User: The target is a DUF2769 domain-containing protein from Chloroflexota.

Target sequence: MPRIEYTKDNLGDCRCPNCPVRETSACIANRVAQIGQTQATVMSVPGAPARMPAPQAVQMLFCSHAVGKSECTDLNTSLACNCPGCPVWTRNDLGSTYFCTRGAAA

Starting minibinder: SLRRRLERELRKALIEAVELVEKGEKLSPKQARRAIIYFLLFGEKASEKNKRRFLKIKKKWPYQIASYGIVAALEASEIKEEIRKEEKRLQ

Predicted starting complex, target first:
């Protein structure tokens, strides 16, 4: 399996935020909200750069080994995974889906 | 100036994004990020109309806005530094 690097470009192209599998997860929503609040606080400080969040906290780009599978247990895997519609998935010729529950090694 | 050009361009992106939301259409990742970047860079001094536009988008798509906000904050930080460098150079 190609290794998907944890980069700003891959995060920007990631379609996990639109994926039905994570859309209804309160666990994901709470973790993403915590990251958003931290980043809004950094933007209020003059001259302070925003930083990449810790990969295990980011709640997207689960196809990256650095991110790993989600610790959330309320992901809805009965719904269709959005990975085939994701540019990161396509350009790296990934063959697996549901990385959010399986992890990149699966 | 870079600041003024970016404010105009990102304000247009915000207006276009809210029009899609009012029609019930989803935003692309780029459309969401640009609306968020406008709010992060210019929202404090934005008109009340533009502040309400962003709140309408956030109310409709709260989880998508929070997620795309991660990358938007990184991009906004880079843009903020570019604006600062240009303004310092012109002094």
């Amino acid at each position: 399996m190609p290794r998907i690097e944890y980069t700003k470009d891959n995060l920007g192209d990631c379609r996990c935020p639109n994926c039905p599998v994570r859309e209804t997860s309160a666990c994901i929503a709470n973790r993403v909200a915590q990251i958003g609040q931290t980043q809004a606080t950094v933007m209020s400080v003059p001259g302070a750069p925003a930083r990449m969040p810790a990969p295990q906290a980011v709640q997207m780009l689960f196809c990256s080994h650095a991110v790993g599978k989600s610790e959330c247990t309320d992901l809805n895997t009965s719904l269709a995974c959005n990975c085939p519609g994701c540019p990161v998935w396509t350009r790296n010729d990934l063959g697996s889906t549901y990385f959010c529950t399986r992890g990149a090694a699966a | 100036s870079l600041r003024r050009r970016l404010e105009r361009e990102l304000r247009k992106a915000l207006i276009e994004a809210v029009e899609l939301v009012e029609k019930g259409e989803k935003l692309s990742p780029k459309q969401a990020r640009r609306a968020i970047i406008y709010f992060l860079l210019f929202g404090e001094k934005a008109s009340e109309k533009n502040k309400r536009r962003f709140l309408k988008i956030k109310k409709k798509w709260p989880y998508q806005i929070a997620s795309y906000g991660i990358v938007a904050a990184l991009e906004a930080s880079e843009i903020k530094e570019e604006i600062r460098k240009e303004e310092k150079r012109l002094q």

Reply: All structures and outcomes here are computed predictions, with no experimental confirmation.

User: What does the binder edit Ser67→Leu do in the first round?

Reply: The modelled interaction gets stronger, and this becomes the current lead. Position 67, on helix 4, gives up a hydrogen bond to target Arg22 but adds the target's Val32 and Met60 to its Pro17 contact. Binder Tyr63 also reaches target Arg22 and Val32. In this setting, the extra nonpolar packing seems to outweigh the lost bond.

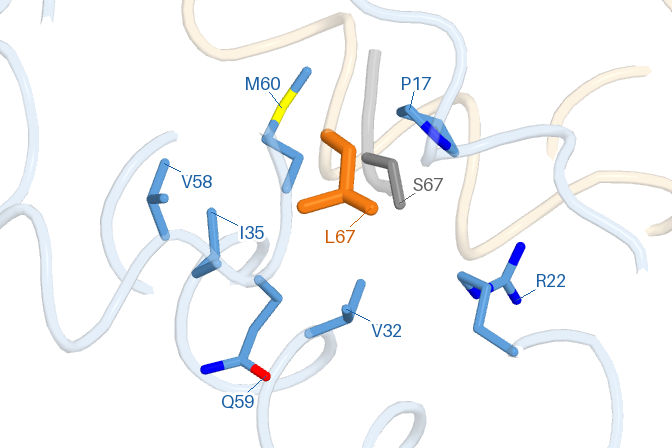
Ser67→Leu, with the old side chain gray, the new one orange, and target residues including Pro17, Arg22 and Val32 blue. In every panel, a dashed line is a polar contact in that particular model; the text follows the consensus of the predictions, so the two can differ.

User: How about Leu67→His with Ala76→Leu?

Reply: The pair makes the modelled interaction much weaker. His67 hydrogen-bonds to target Arg22 and the Gln59 backbone, and Leu76 meets target Met43, but binder Leu40, Tyr63 and Gln64 each lose a contact. Burying a polar ring may be costly, though neither edit is isolated.

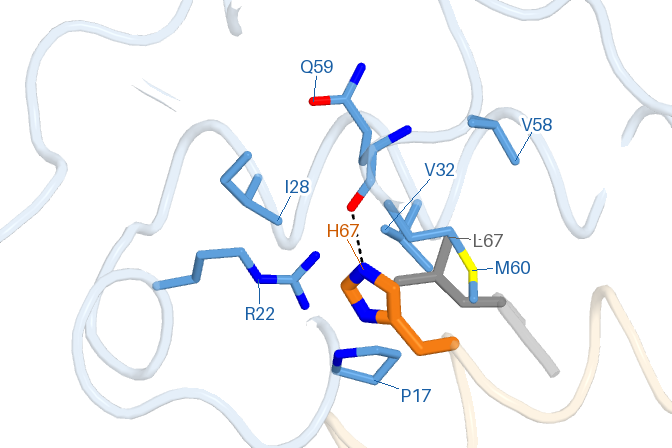
Leu67→His near target Arg22, Val32 and Gln59.

User: And Tyr68→Val?

Reply: The modelled interaction weakens. Valine still touches target Pro17, but its side chain cannot replace tyrosine's hydrogen bond to the target's Cys14 backbone. Binder Gln64 also loses its bond to the Pro17 backbone, and there seems to be too little new packing to compensate.

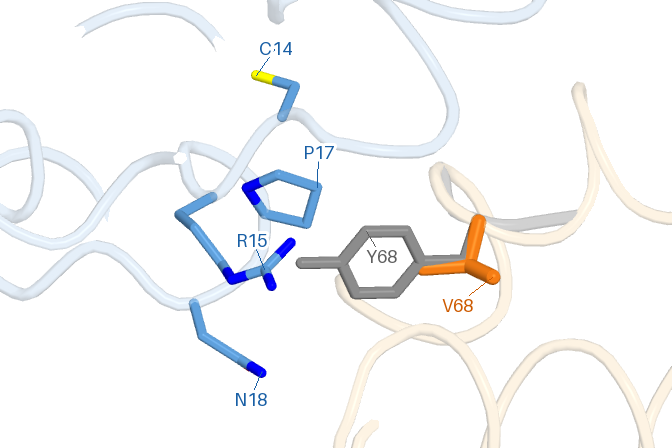
Tyr68→Val beside target Cys14 and Pro17.

User: What happens with Gln64→Asn and Glu78→Gln?

Reply: They give a weaker modelled interaction. The shorter Asn64 hydrogen-bonds to target Asn18 and Arg22 but lets go of Pro17. Neutral Gln78 reduces a salt bridge with target Lys8 to a hydrogen bond. Either loss could matter.

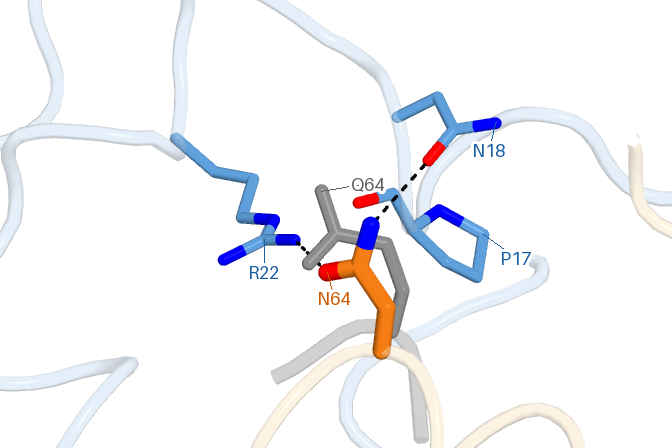
Gln64→Asn near target Pro17, Asn18 and Arg22.

User: What about Leu67→Met with Tyr68→Ser?

Reply: The modelled interaction is weaker than the current lead's. Flexible Met67 keeps leucine's partners and extends to target Ile35 and Gln59, while little Ser68 has no lasting hold on the target. That vacancy may outweigh methionine's reach, but the effects are not separated.

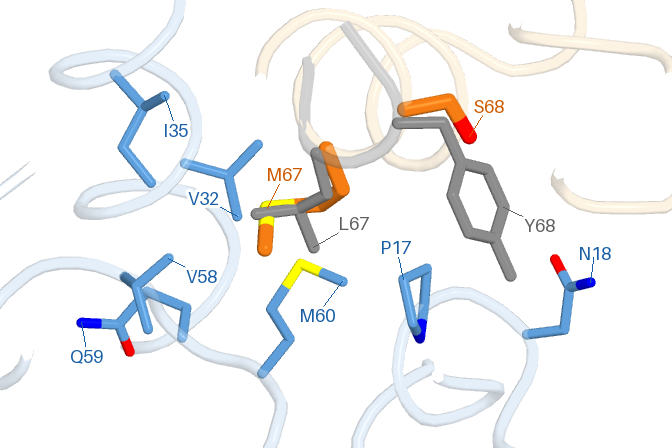
Leu67→Met and Tyr68→Ser with target Pro17, Ile35 and Met60.

User: How do Leu27→Ala, Ala66→Val and Glu75→Gly fare together?

Reply: The modelled interaction becomes far weaker, and the binder cannot be placed reliably, so its new contacts are unknown. Previously, the backbone of loop residue Leu27 bonded to target Asn18, Ala66 grazed target Val32, Ile35 and Gly36, and Glu75 brushed target Lys8. Valine might crowd the interface, and glycine might loosen helix 4.

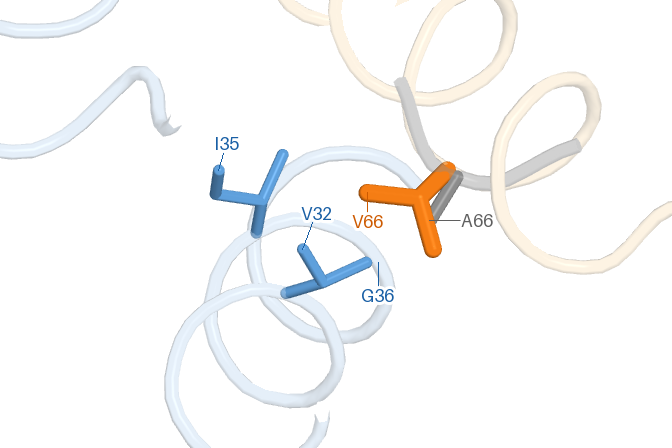
Ala66→Val laid onto the earlier design's pose, near target Val32, Ile35 and Gly36.

User: And Leu67→Trp with Ser77→Thr?

Reply: This round weakens the modelled interaction sharply. Trp67 adds target Arg22, Ile28 and a bond to the Gln59 backbone, while Thr77 rests against target Ala50. However, binder Tyr63 loses target Arg22 and Val32, suggesting that the large ring gains contacts at its neighbour's expense.

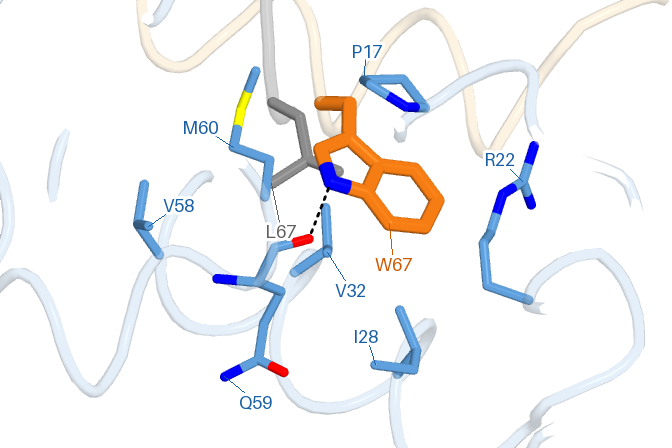
Leu67→Trp among target Arg22, Ile28, Val32 and Gln59.

User: What do Tyr68→Leu and Ile70→Leu do?

Reply: They strengthen the modelled interaction, and both join the current lead. Leu68 gives up the bond to target Cys14 but lies against Gly12 and Met60 as well as Pro17, nonpolar packing that the shorter valine lacked. Leu70 keeps target Ile35 and Pro53. Elsewhere, binder Pro29 meets target Asp13, while binder Lys26 approaches the like-charged target Arg15. Neither edit can be credited alone.

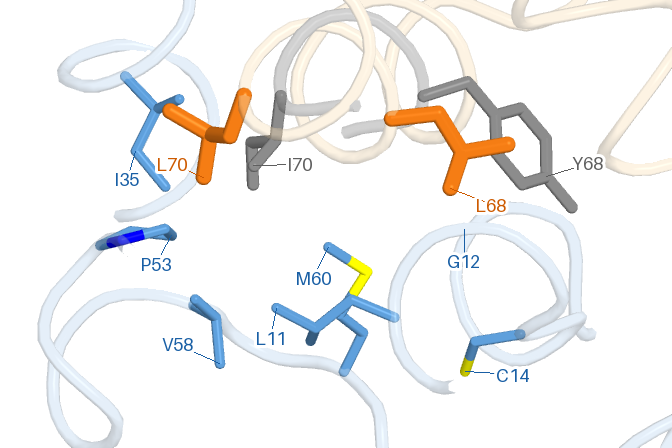
Tyr68→Leu and Ile70→Leu with target Gly12, Ile35, Pro53 and Met60.

User: What about Asn50→Asp, Leu67→Ser and Ser77→Met?

Reply: A much weaker modelled interaction results. Ser67 regains its bond to target Arg22 but gives up Val32, Gln59 and Met60. Met77 reaches target Pro49 and Ala50, where serine had no consistent partner. Position 50, on helix 3, makes no lasting target contact either way, so any effect there is probably indirect.

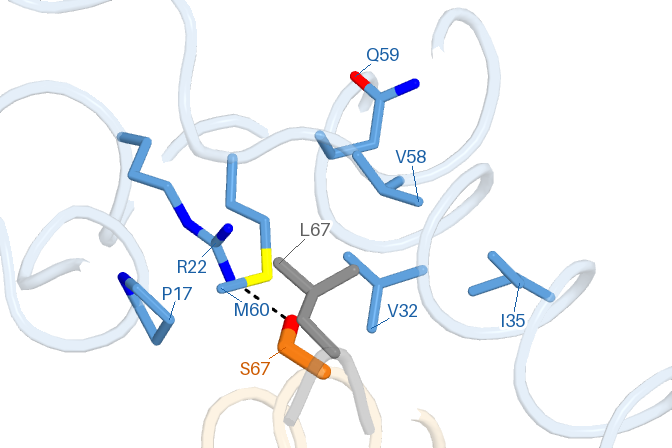
Leu67→Ser near target Arg22, Val32 and Met60.

User: And Tyr63→Leu with Ser77→Met?

Reply: The modelled interaction is essentially unchanged, so the current lead stays. Leu63 keeps target Ala29 and Val32 but drops Glu23, Met77 picks up target Ala50, and binder Leu68 leaves target Met60. Gains and losses appear to cancel.

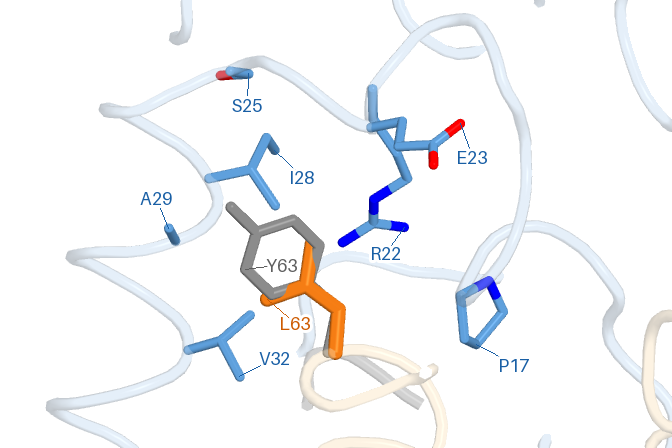
Tyr63→Leu beside target Glu23, Ala29 and Val32.

User: What about Tyr63→Leu, Leu67→Ser and Ser77→Met?

Reply: The modelled interaction gets much stronger, and all three enter the current lead. Leu63 now nestles among target Arg22, Glu23, Ile28, Ala29 and Val32. Ser67 hydrogen-bonds to that same Arg22, Met77 spans target Met43 and Ala50, and binder Leu70 gains packing and a backbone bond with target Gln39.

Only Ser67 distinguishes this design from the previous round's, so serine helps here, although leucine was preferred at the start. Positions 63 and 67 lie one helical turn apart, and a small residue at 67 may let Leu63 settle in.

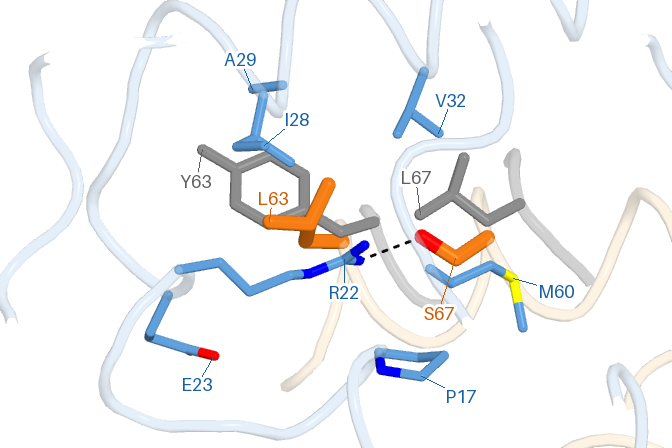
Tyr63→Leu and Leu67→Ser with target Arg22, Ile28 and Val32.

User: How do Pro29→Gln, Leu68→Ile and Leu74→Trp fare?

Reply: Together they weaken the modelled interaction greatly. Gln29, on helix 2, bonds to the target backbone at Gly12 and Cys14, Ile68 keeps target Pro17, and Trp74 adds target Lys8. But binder Arg33 loses its salt bridge with target Asp13, a plausible cost that cannot be assigned to one edit.

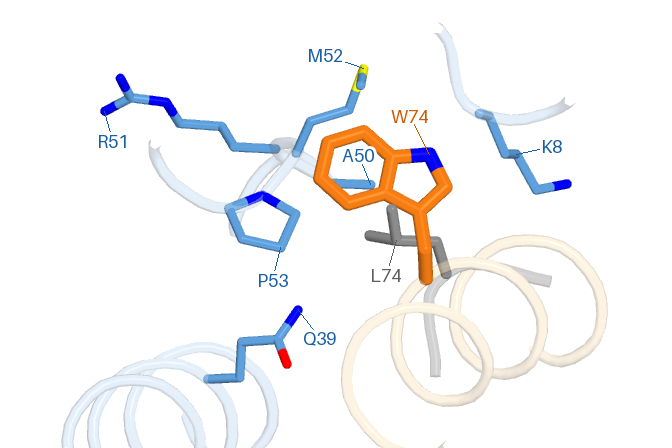
Leu74→Trp near target Lys8, Ala50, Arg51 and Met52.

User: What does Ala66→Val do alone?

Reply: The modelled interaction gets weaker. Alanine only skims target Val32, whereas valine presses against it, and binder Leu63 loses target Arg22 and Ile28. The branched side chain may wedge that part of helix 4 away.

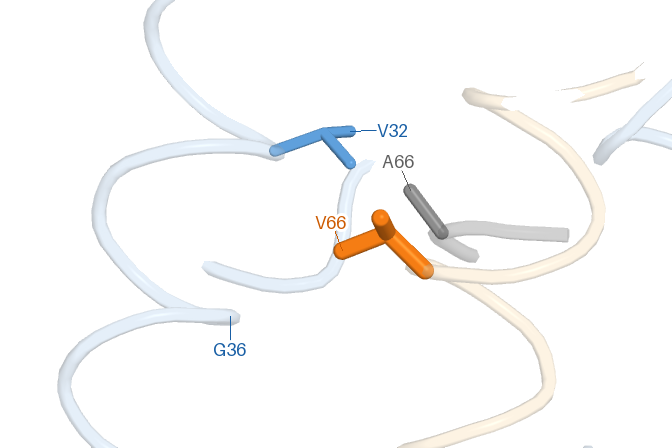
Ala66→Val beside target Val32 and Gly36.

User: And Pro29→Tyr, Leu68→Ile and Ala73→Trp?

Reply: The modelled interaction comes out far weaker. Tyr29 bonds to the target's Gly12 backbone, while binder Arg33 loses both its own bond there and its salt bridge with target Asp13. Ile68 and Trp73 simply retain target Pro17 and Met43, respectively. Both Pro29 replacements coincide with Arg33's losses, but both also come with Ile68, leaving the cause open.

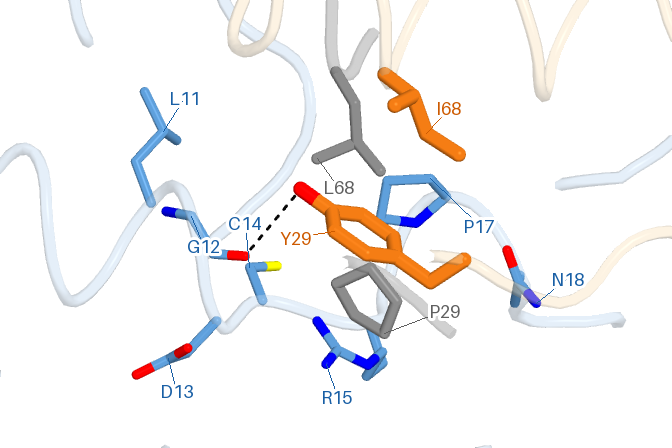
Pro29→Tyr and Leu68→Ile with target Gly12, Asp13, Arg15 and Pro17.

User: What happens with Leu63→Trp?

Reply: It leaves the modelled interaction much weaker, with no trustworthy arrangement of the complex. Leucine fits closely between target Arg22, Ile28 and Val32, and tryptophan's double ring may be too large, though there are no new contacts to confirm this.

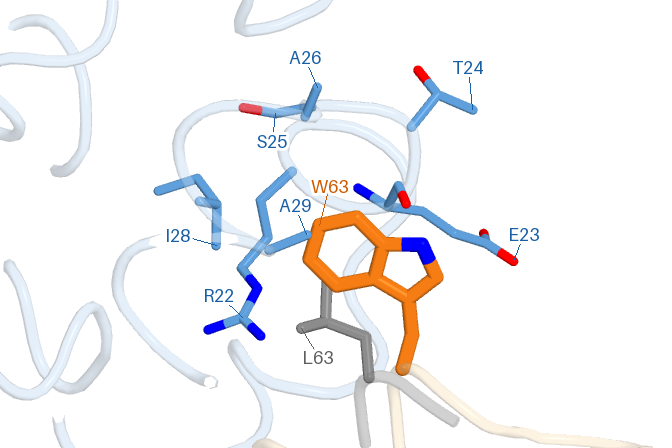
Leu63→Trp near target Arg22, Glu23, Ile28 and Ala29.

User: How about Leu68→His with Gly69→Tyr?

Reply: The modelled interaction weakens greatly. His68 keeps target Pro17, and Tyr69 leans on target Gly36, where glycine only brushed Gln39. Binder Arg33 loses its salt bridge and Leu63 loses target Arg22. Added bulk at 69 or polarity at 68 could be shifting the binder.

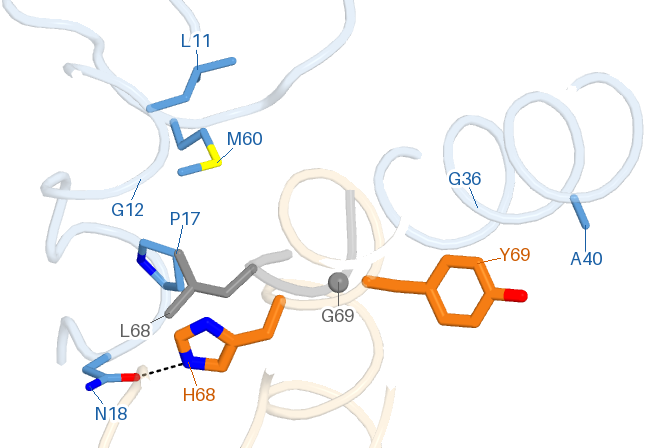
Leu68→His and Gly69→Tyr with target Pro17, Gly36 and Met60.

User: Which design is best overall, and what does this target want?

Reply: The design from round eleven, whose modelled interaction is far stronger than the start's. It carries Tyr63→Leu, Tyr68→Leu, Ile70→Leu and Ser77→Met, with position 67 back at serine.

Final sequence: SLRRRLERELRKALIEAVELVEKGEKLSPKQARRAIIYFLLFGEKASEKNKRRFLKIKKKWPLQIASLGLVAALEAMEIKEEIRKEEKRLQ

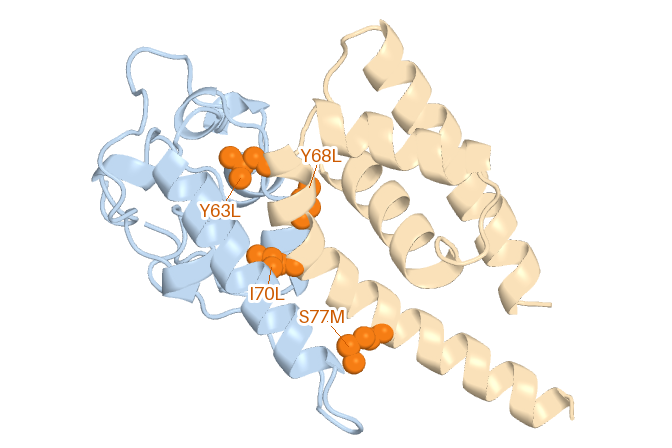
The whole final complex, with the target pale blue, the binder pale orange and side chains that differ from the start as orange spheres.

The predictions favor a mostly aliphatic face on binder helix 4: Leu63 against target Ile28, Ala29 and Val32, Leu68 on target Pro17, Leu70 on target Ile35 and Gln39, and Leu74 and Met77 around target Ala50. Alongside Leu63, they favor a small, polar Ser67 bonded to target Arg22. They also support keeping Pro29 and the salt bridges from binder Arg33 to target Asp13 and binder Glu78 to target Lys8, although none was tested alone.

They disfavor tryptophan at 63 and valine at 66 or 68. Less certainly, since other edits came along, they disfavor rings at 67 or 69. Position 66 is best kept small, and 63 and 67 are best chosen together.